Interviewer: The target is the thiazole tautomerase TenI from Bacillaceae: MENSKNLNGIKNQLHVISTGQQSIQKLVDIAGSIHSYIDVLHIREKSWTAKEIVMTIEALGSAGFPLEKIMVNDRVDIAYLMKTGGVQLTHHSIEGSLVKQVFPTLKMGSSIHSMEEAKHAFQQGADFLLYGNIFPTLSKEGKPGVGIQKLKDIVQTVPIPIVAIGGITQQNTIEVLSSGCNGIAVLSGILQSDNPLDSAKLYREKLDQVVSRVETIL

The starting minibinder is: HQELIALAYRLLRLAYQAFEGGFGRRPEELEERGDGEQTRRDMRALIRSQRRFRKLAREVHDAIDEAASQ

Designer: Every structure and binding effect here is computed rather than measured, however plausible it sounds.

Interviewer: What does R13->Y/R25->Q do to the binder?

Designer: It is a large predicted loss, so the start remains the incumbent. Binder R13 hydrogen-bonds to the backbone of target V155 and Q156 and rests against P159, while binder R25 has no steady partner. The variant cannot be placed reliably. Losing arginine's hydrogen bonds is a plausible cause, but neither change is isolated.

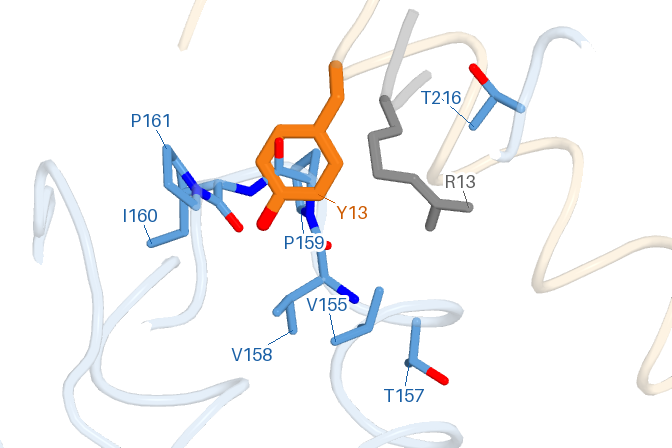
R13->Y on the earlier pose, with the old side chain gray, the new one orange and target residues, including V155 and P159, blue. Each close-up shows one of several predicted models, with close polar atoms joined by dashes; only those that persist from model to model count as bonds in the text.

Interviewer: And Y9->W/R25->N?

Designer: This is expected to hurt badly. Binder Y9 lies against target T157, and the variant has no dependable pose. Tryptophan may be too bulky there, though the change at 25 could contribute.

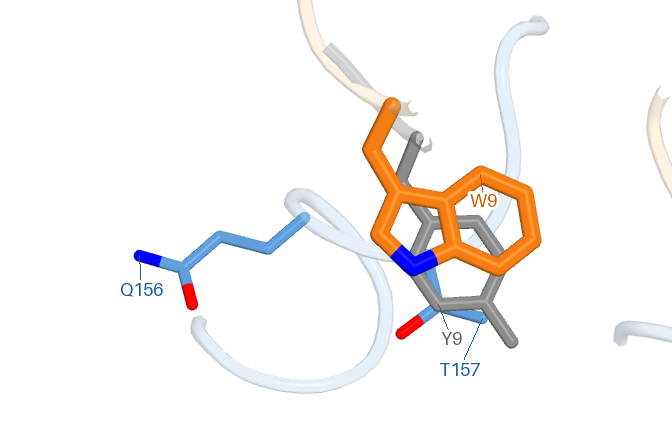
Y9->W beside target Q156 and T157.

Interviewer: What about E28->R?

Designer: It outperforms the start in silico and becomes the incumbent. The glutamate has no lasting contact, whereas arginine reaches target E68 and K83 and hydrogen-bonds to the backbone of K83 and T84. A long, positive side chain probably suits those carbonyls and the nearby acid. The pose also shifts: binder R10 and R13 gain salt bridges to target E215, while binder F23 leaves target Q13, K107 and F128.

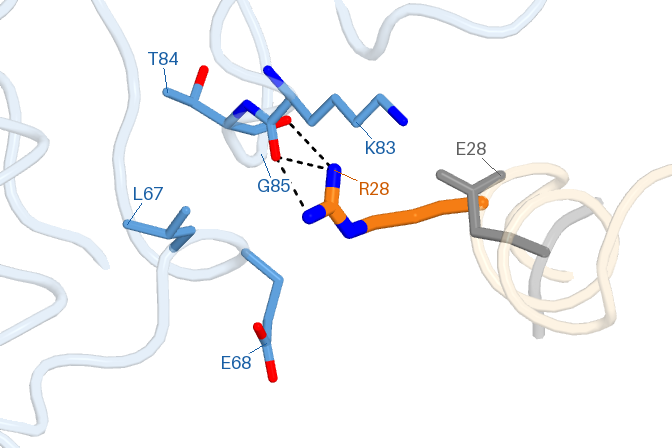
E28->R near target E68, K83 and T84.

Interviewer: How does Y9->F/F23->Y/D62->S fare?

Designer: The predicted effect is strongly negative, and no trustworthy pose emerges. In the incumbent, binder Y9 touches target T157, binder D62 hydrogen-bonds to target Q123, and binder F23 has no stable contact. Serine may be too short for that bond, but the blame cannot be assigned.

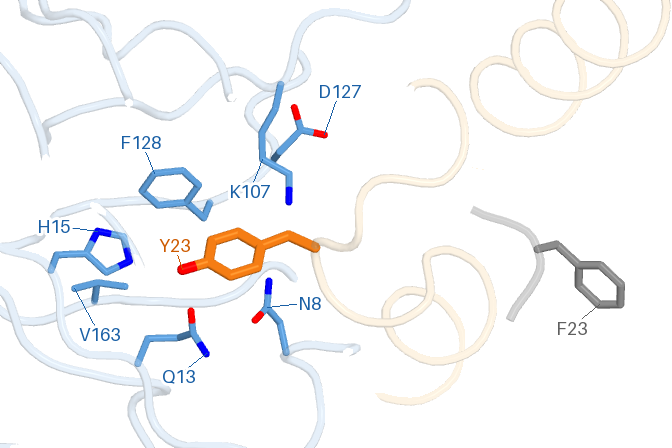
F23->Y on the earlier pose, near target Q13, K107 and F128.

Interviewer: What comes of G24->R/E32->K?

Designer: A predicted gain, and both changes are kept. Neither position holds the target steadily, before or after. Elsewhere, binder R51 and R54 gain hydrogen bonds to the backbone of target Q101 and G125, respectively, while binder E31 loses its bond to target T105. Replacing glycine may steady the helix, but the contacts offer no direct explanation.

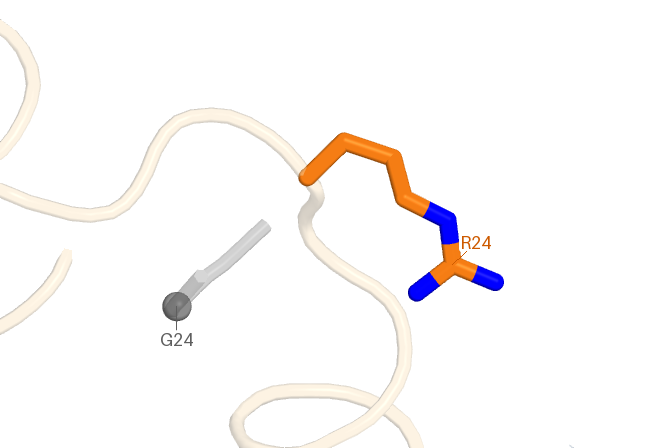
G24->R with the old binder laid onto the new pose and no target residue close enough to draw.

Interviewer: And H61->F?

Designer: It underperforms by a wide margin in silico. Binder H61 leans on target F122 and hydrogen-bonds to the T157 backbone. Phenylalanine meets target K119 and F122 but cannot form that bond. The pose shifts, separating binder R28, I47 and R51 from target E68, T105 and Q101, respectively, which may explain the cost.

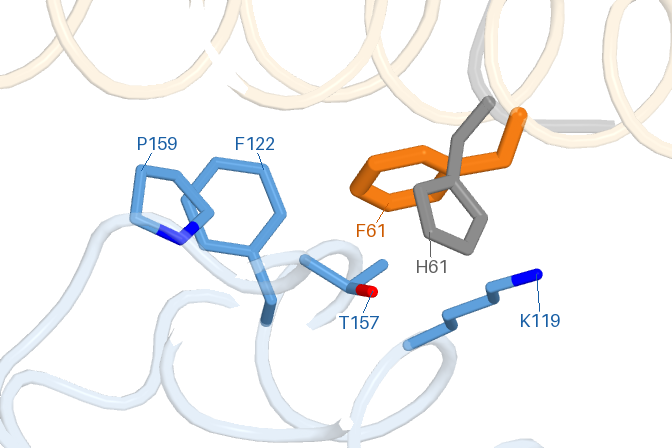
H61->F near target K119, F122 and T157, with the old binder laid onto the new pose.

Interviewer: What happens with R13->H/R51->M?

Designer: The pair is expected to hurt. Histidine still touches target P159 but loses arginine's bond to the Q156 backbone. Methionine gives up the bond to target Q101, and the pose moves. Either site may need a long hydrogen-bond donor.

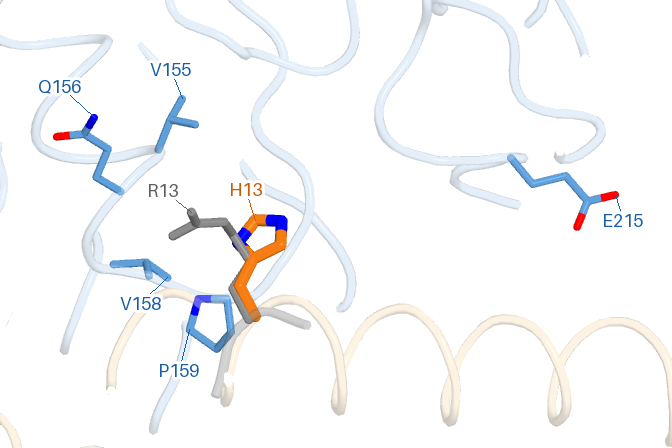
R13->H beside target Q156 and P159.

Interviewer: How about Y9->A/L12->K/L14->Q?

Designer: That brings a large predicted loss, with no reliable placement. In the incumbent, binder Y9 and L12 cover target T157 and P159, while binder L14 grazes target L218. Removing a ring and making both leucines polar probably strips away useful nonpolar surface.

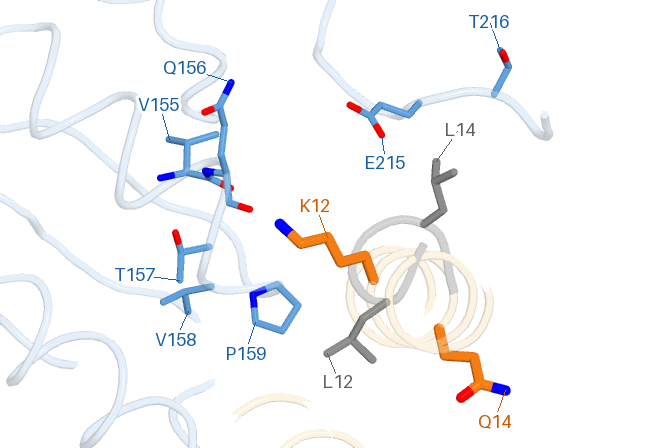
L12->K/L14->Q on the earlier pose, near target T157, P159 and E215.

Interviewer: And Y9->F/P27->K/H61->F?

Designer: The predicted effect is positive, making this the incumbent. Binder F9 keeps the contact with target T157, while binder K27 loses proline's contact with target T105. Binder F61 trades histidine's hydrogen bond for a broad seat against target K119, F122, T157, V158 and P159. Since H61->F alone is a large predicted loss, its value appears to depend on its companions, perhaps through how they position the ring.

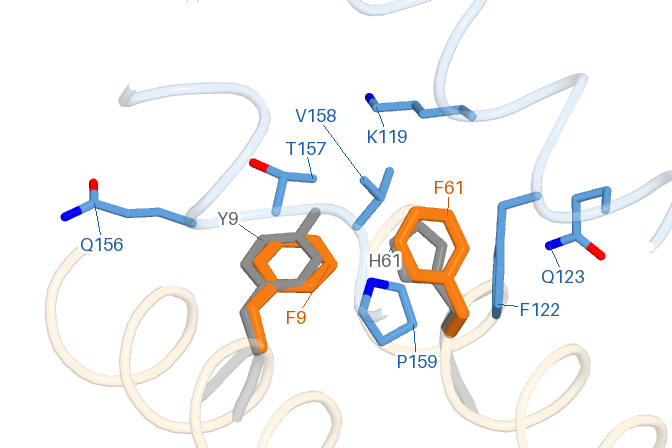
H61->F/Y9->F among target K119, F122, T157 and P159.

Interviewer: What does F9->S/G21->A/R54->L give?

Designer: It is expected to hurt severely. Serine gives up the ring's contact with target T157 and only brushes Q156. Leucine removes binder R54's proximity to the like charge of target K100, but also its salt bridge to target D127. Binder position 21 stays unengaged, so the ring and the bridge are the likelier causes.

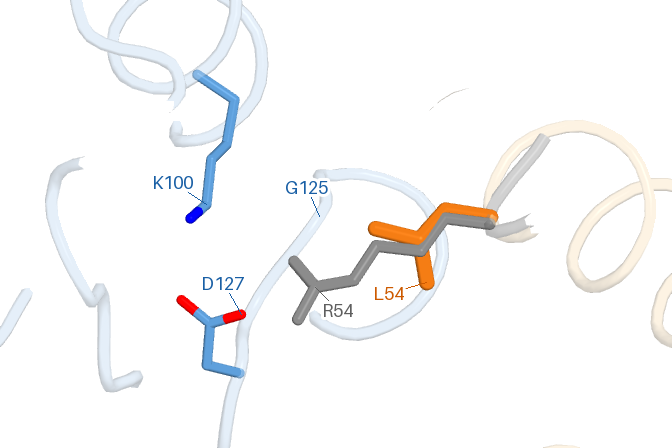
R54->L near target K100, G125 and D127.

Interviewer: What about Q17->V?

Designer: The predicted effect is neutral, and the incumbent stays. Glutamine skims target P159 and V214, while valine sits against target N8 and V214. That closer contact brings no evident benefit.

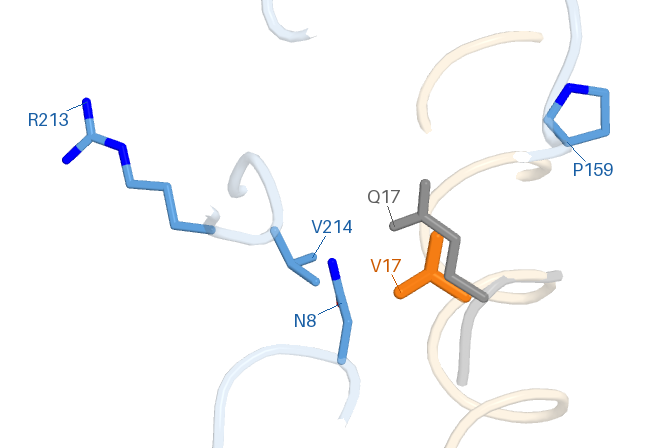
Q17->V near target N8, P159 and V214.

Interviewer: And R25->E?

Designer: It roughly ties in silico and is not kept. Neither side chain engages the target steadily. Tolerance of a charge reversal suggests that the earlier predicted losses involving binder R25 come from the accompanying changes, although the background differs.

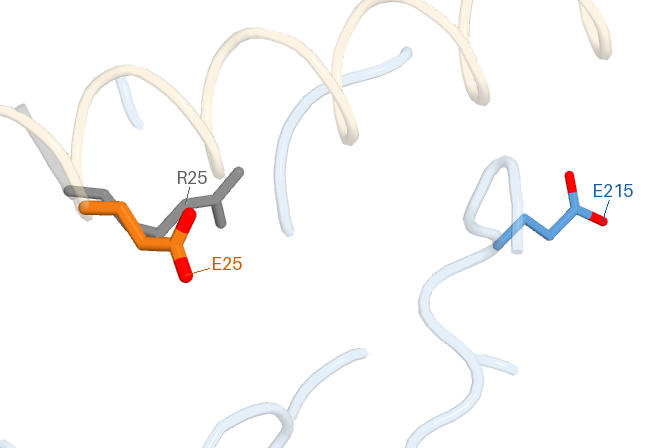
R25->E with target E215.

Interviewer: How does R51->A/F61->Y compare?

Designer: It underperforms the incumbent in silico. Alanine loses binder R51's contact with target P104. Tyrosine keeps most of phenylalanine's neighbors but loses target V158. Either the shortening or the added hydroxyl could be responsible, and new hydrogen bonds to the target backbone elsewhere apparently fail to compensate.

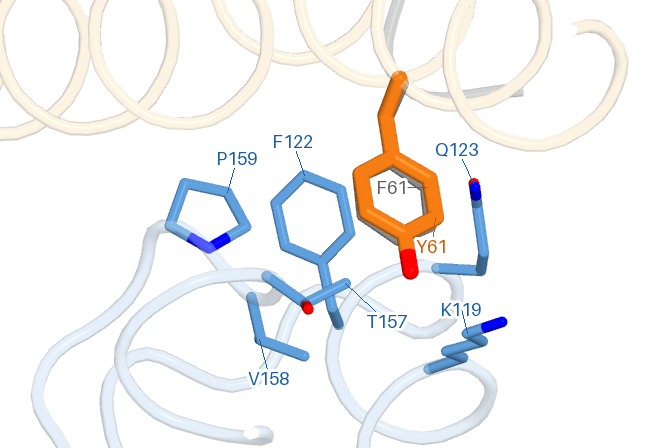
F61->Y among target K119, F122, V158 and P159.

Interviewer: What of F9->N/I47->K/A57->I?

Designer: That is a predicted loss. Asparagine only grazes target Q156 and T157, lysine preserves the contact with target T105, and isoleucine at 57 presses closer to target F122. Meanwhile, binder Y16 loses target F122 and binder R51 loses target P104. The missing ring or crowding by isoleucine may be the cause.

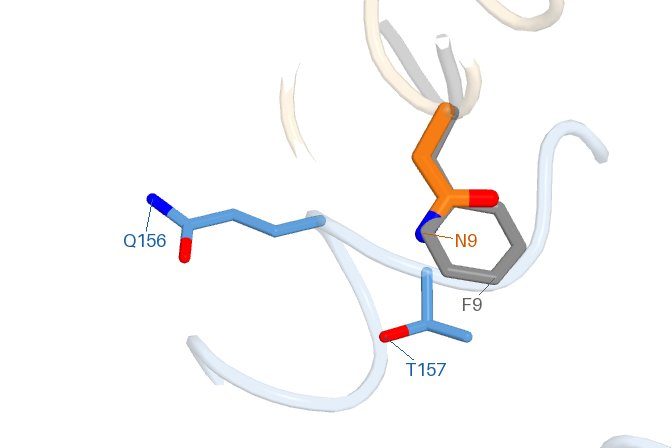
F9->N beside target Q156 and T157.

Interviewer: And Q17->L/D62->E?

Designer: Little difference is predicted, so the incumbent stands. Leucine settles against target V214, which glutamine only skims, while glutamate loses aspartate's hydrogen bond to target Q123. The effects may cancel, or both may be small.

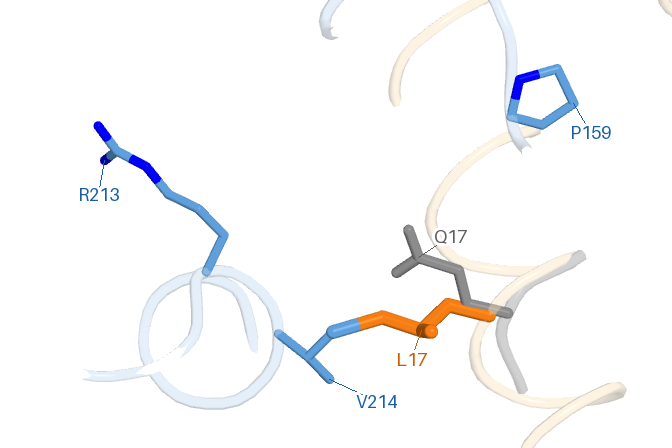
Q17->L near target P159, R213 and V214.

Interviewer: Which design comes out best overall?

Designer: The one carrying Y9->F/G24->R/P27->K/E28->R/E32->K/H61->F, which far outperforms the start in silico and has a confidently predicted interface: HQELIALAFRLLRLAYQAFEGGFRRRKRELEKRGDGEQTRRDMRALIRSQRRFRKLAREVFDAIDEAASQ

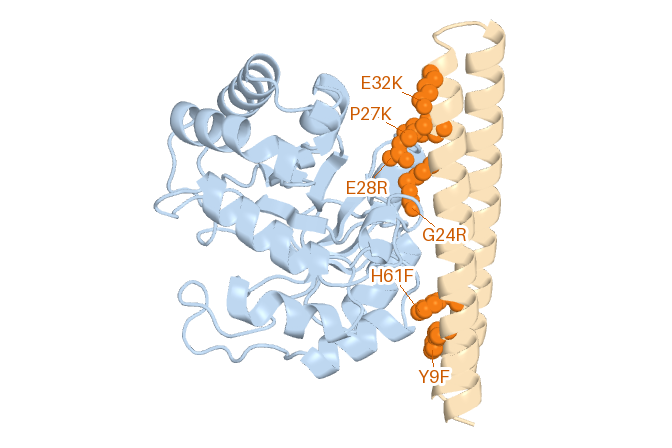
The final complex, with the target pale blue, the binder pale orange and side chains that differ from the start as orange spheres.

Interviewer: What does this target want from a binder?

Designer: The predictions favor aromatic cover over target F122 and the stretch from T157 to I160, supplied by binder F9, Y16 and F61. That F61 is favored together with F9 and K27, and disfavored alone.

Around this patch, they favor long, positive side chains: binder R13 at the target's Q156 backbone, binder R51 against target P104, and binder R54 paired with target D127. Binder R58, D62 and D65 line the target helix bearing K119, F122 and Q123, and binder I47 meets target T105, though no variant isolates their worth. Arginine at binder position 28 and the R24/K32 pair are also expected to help, despite lying outside the final interface, while positions 17 and 25 look tolerant.

The predictions disfavor variants that put small residues at binder position 9, make 12 and 14 polar, or replace the arginines at 13, 51 or 54. Each of those warnings rests on changes made in combination.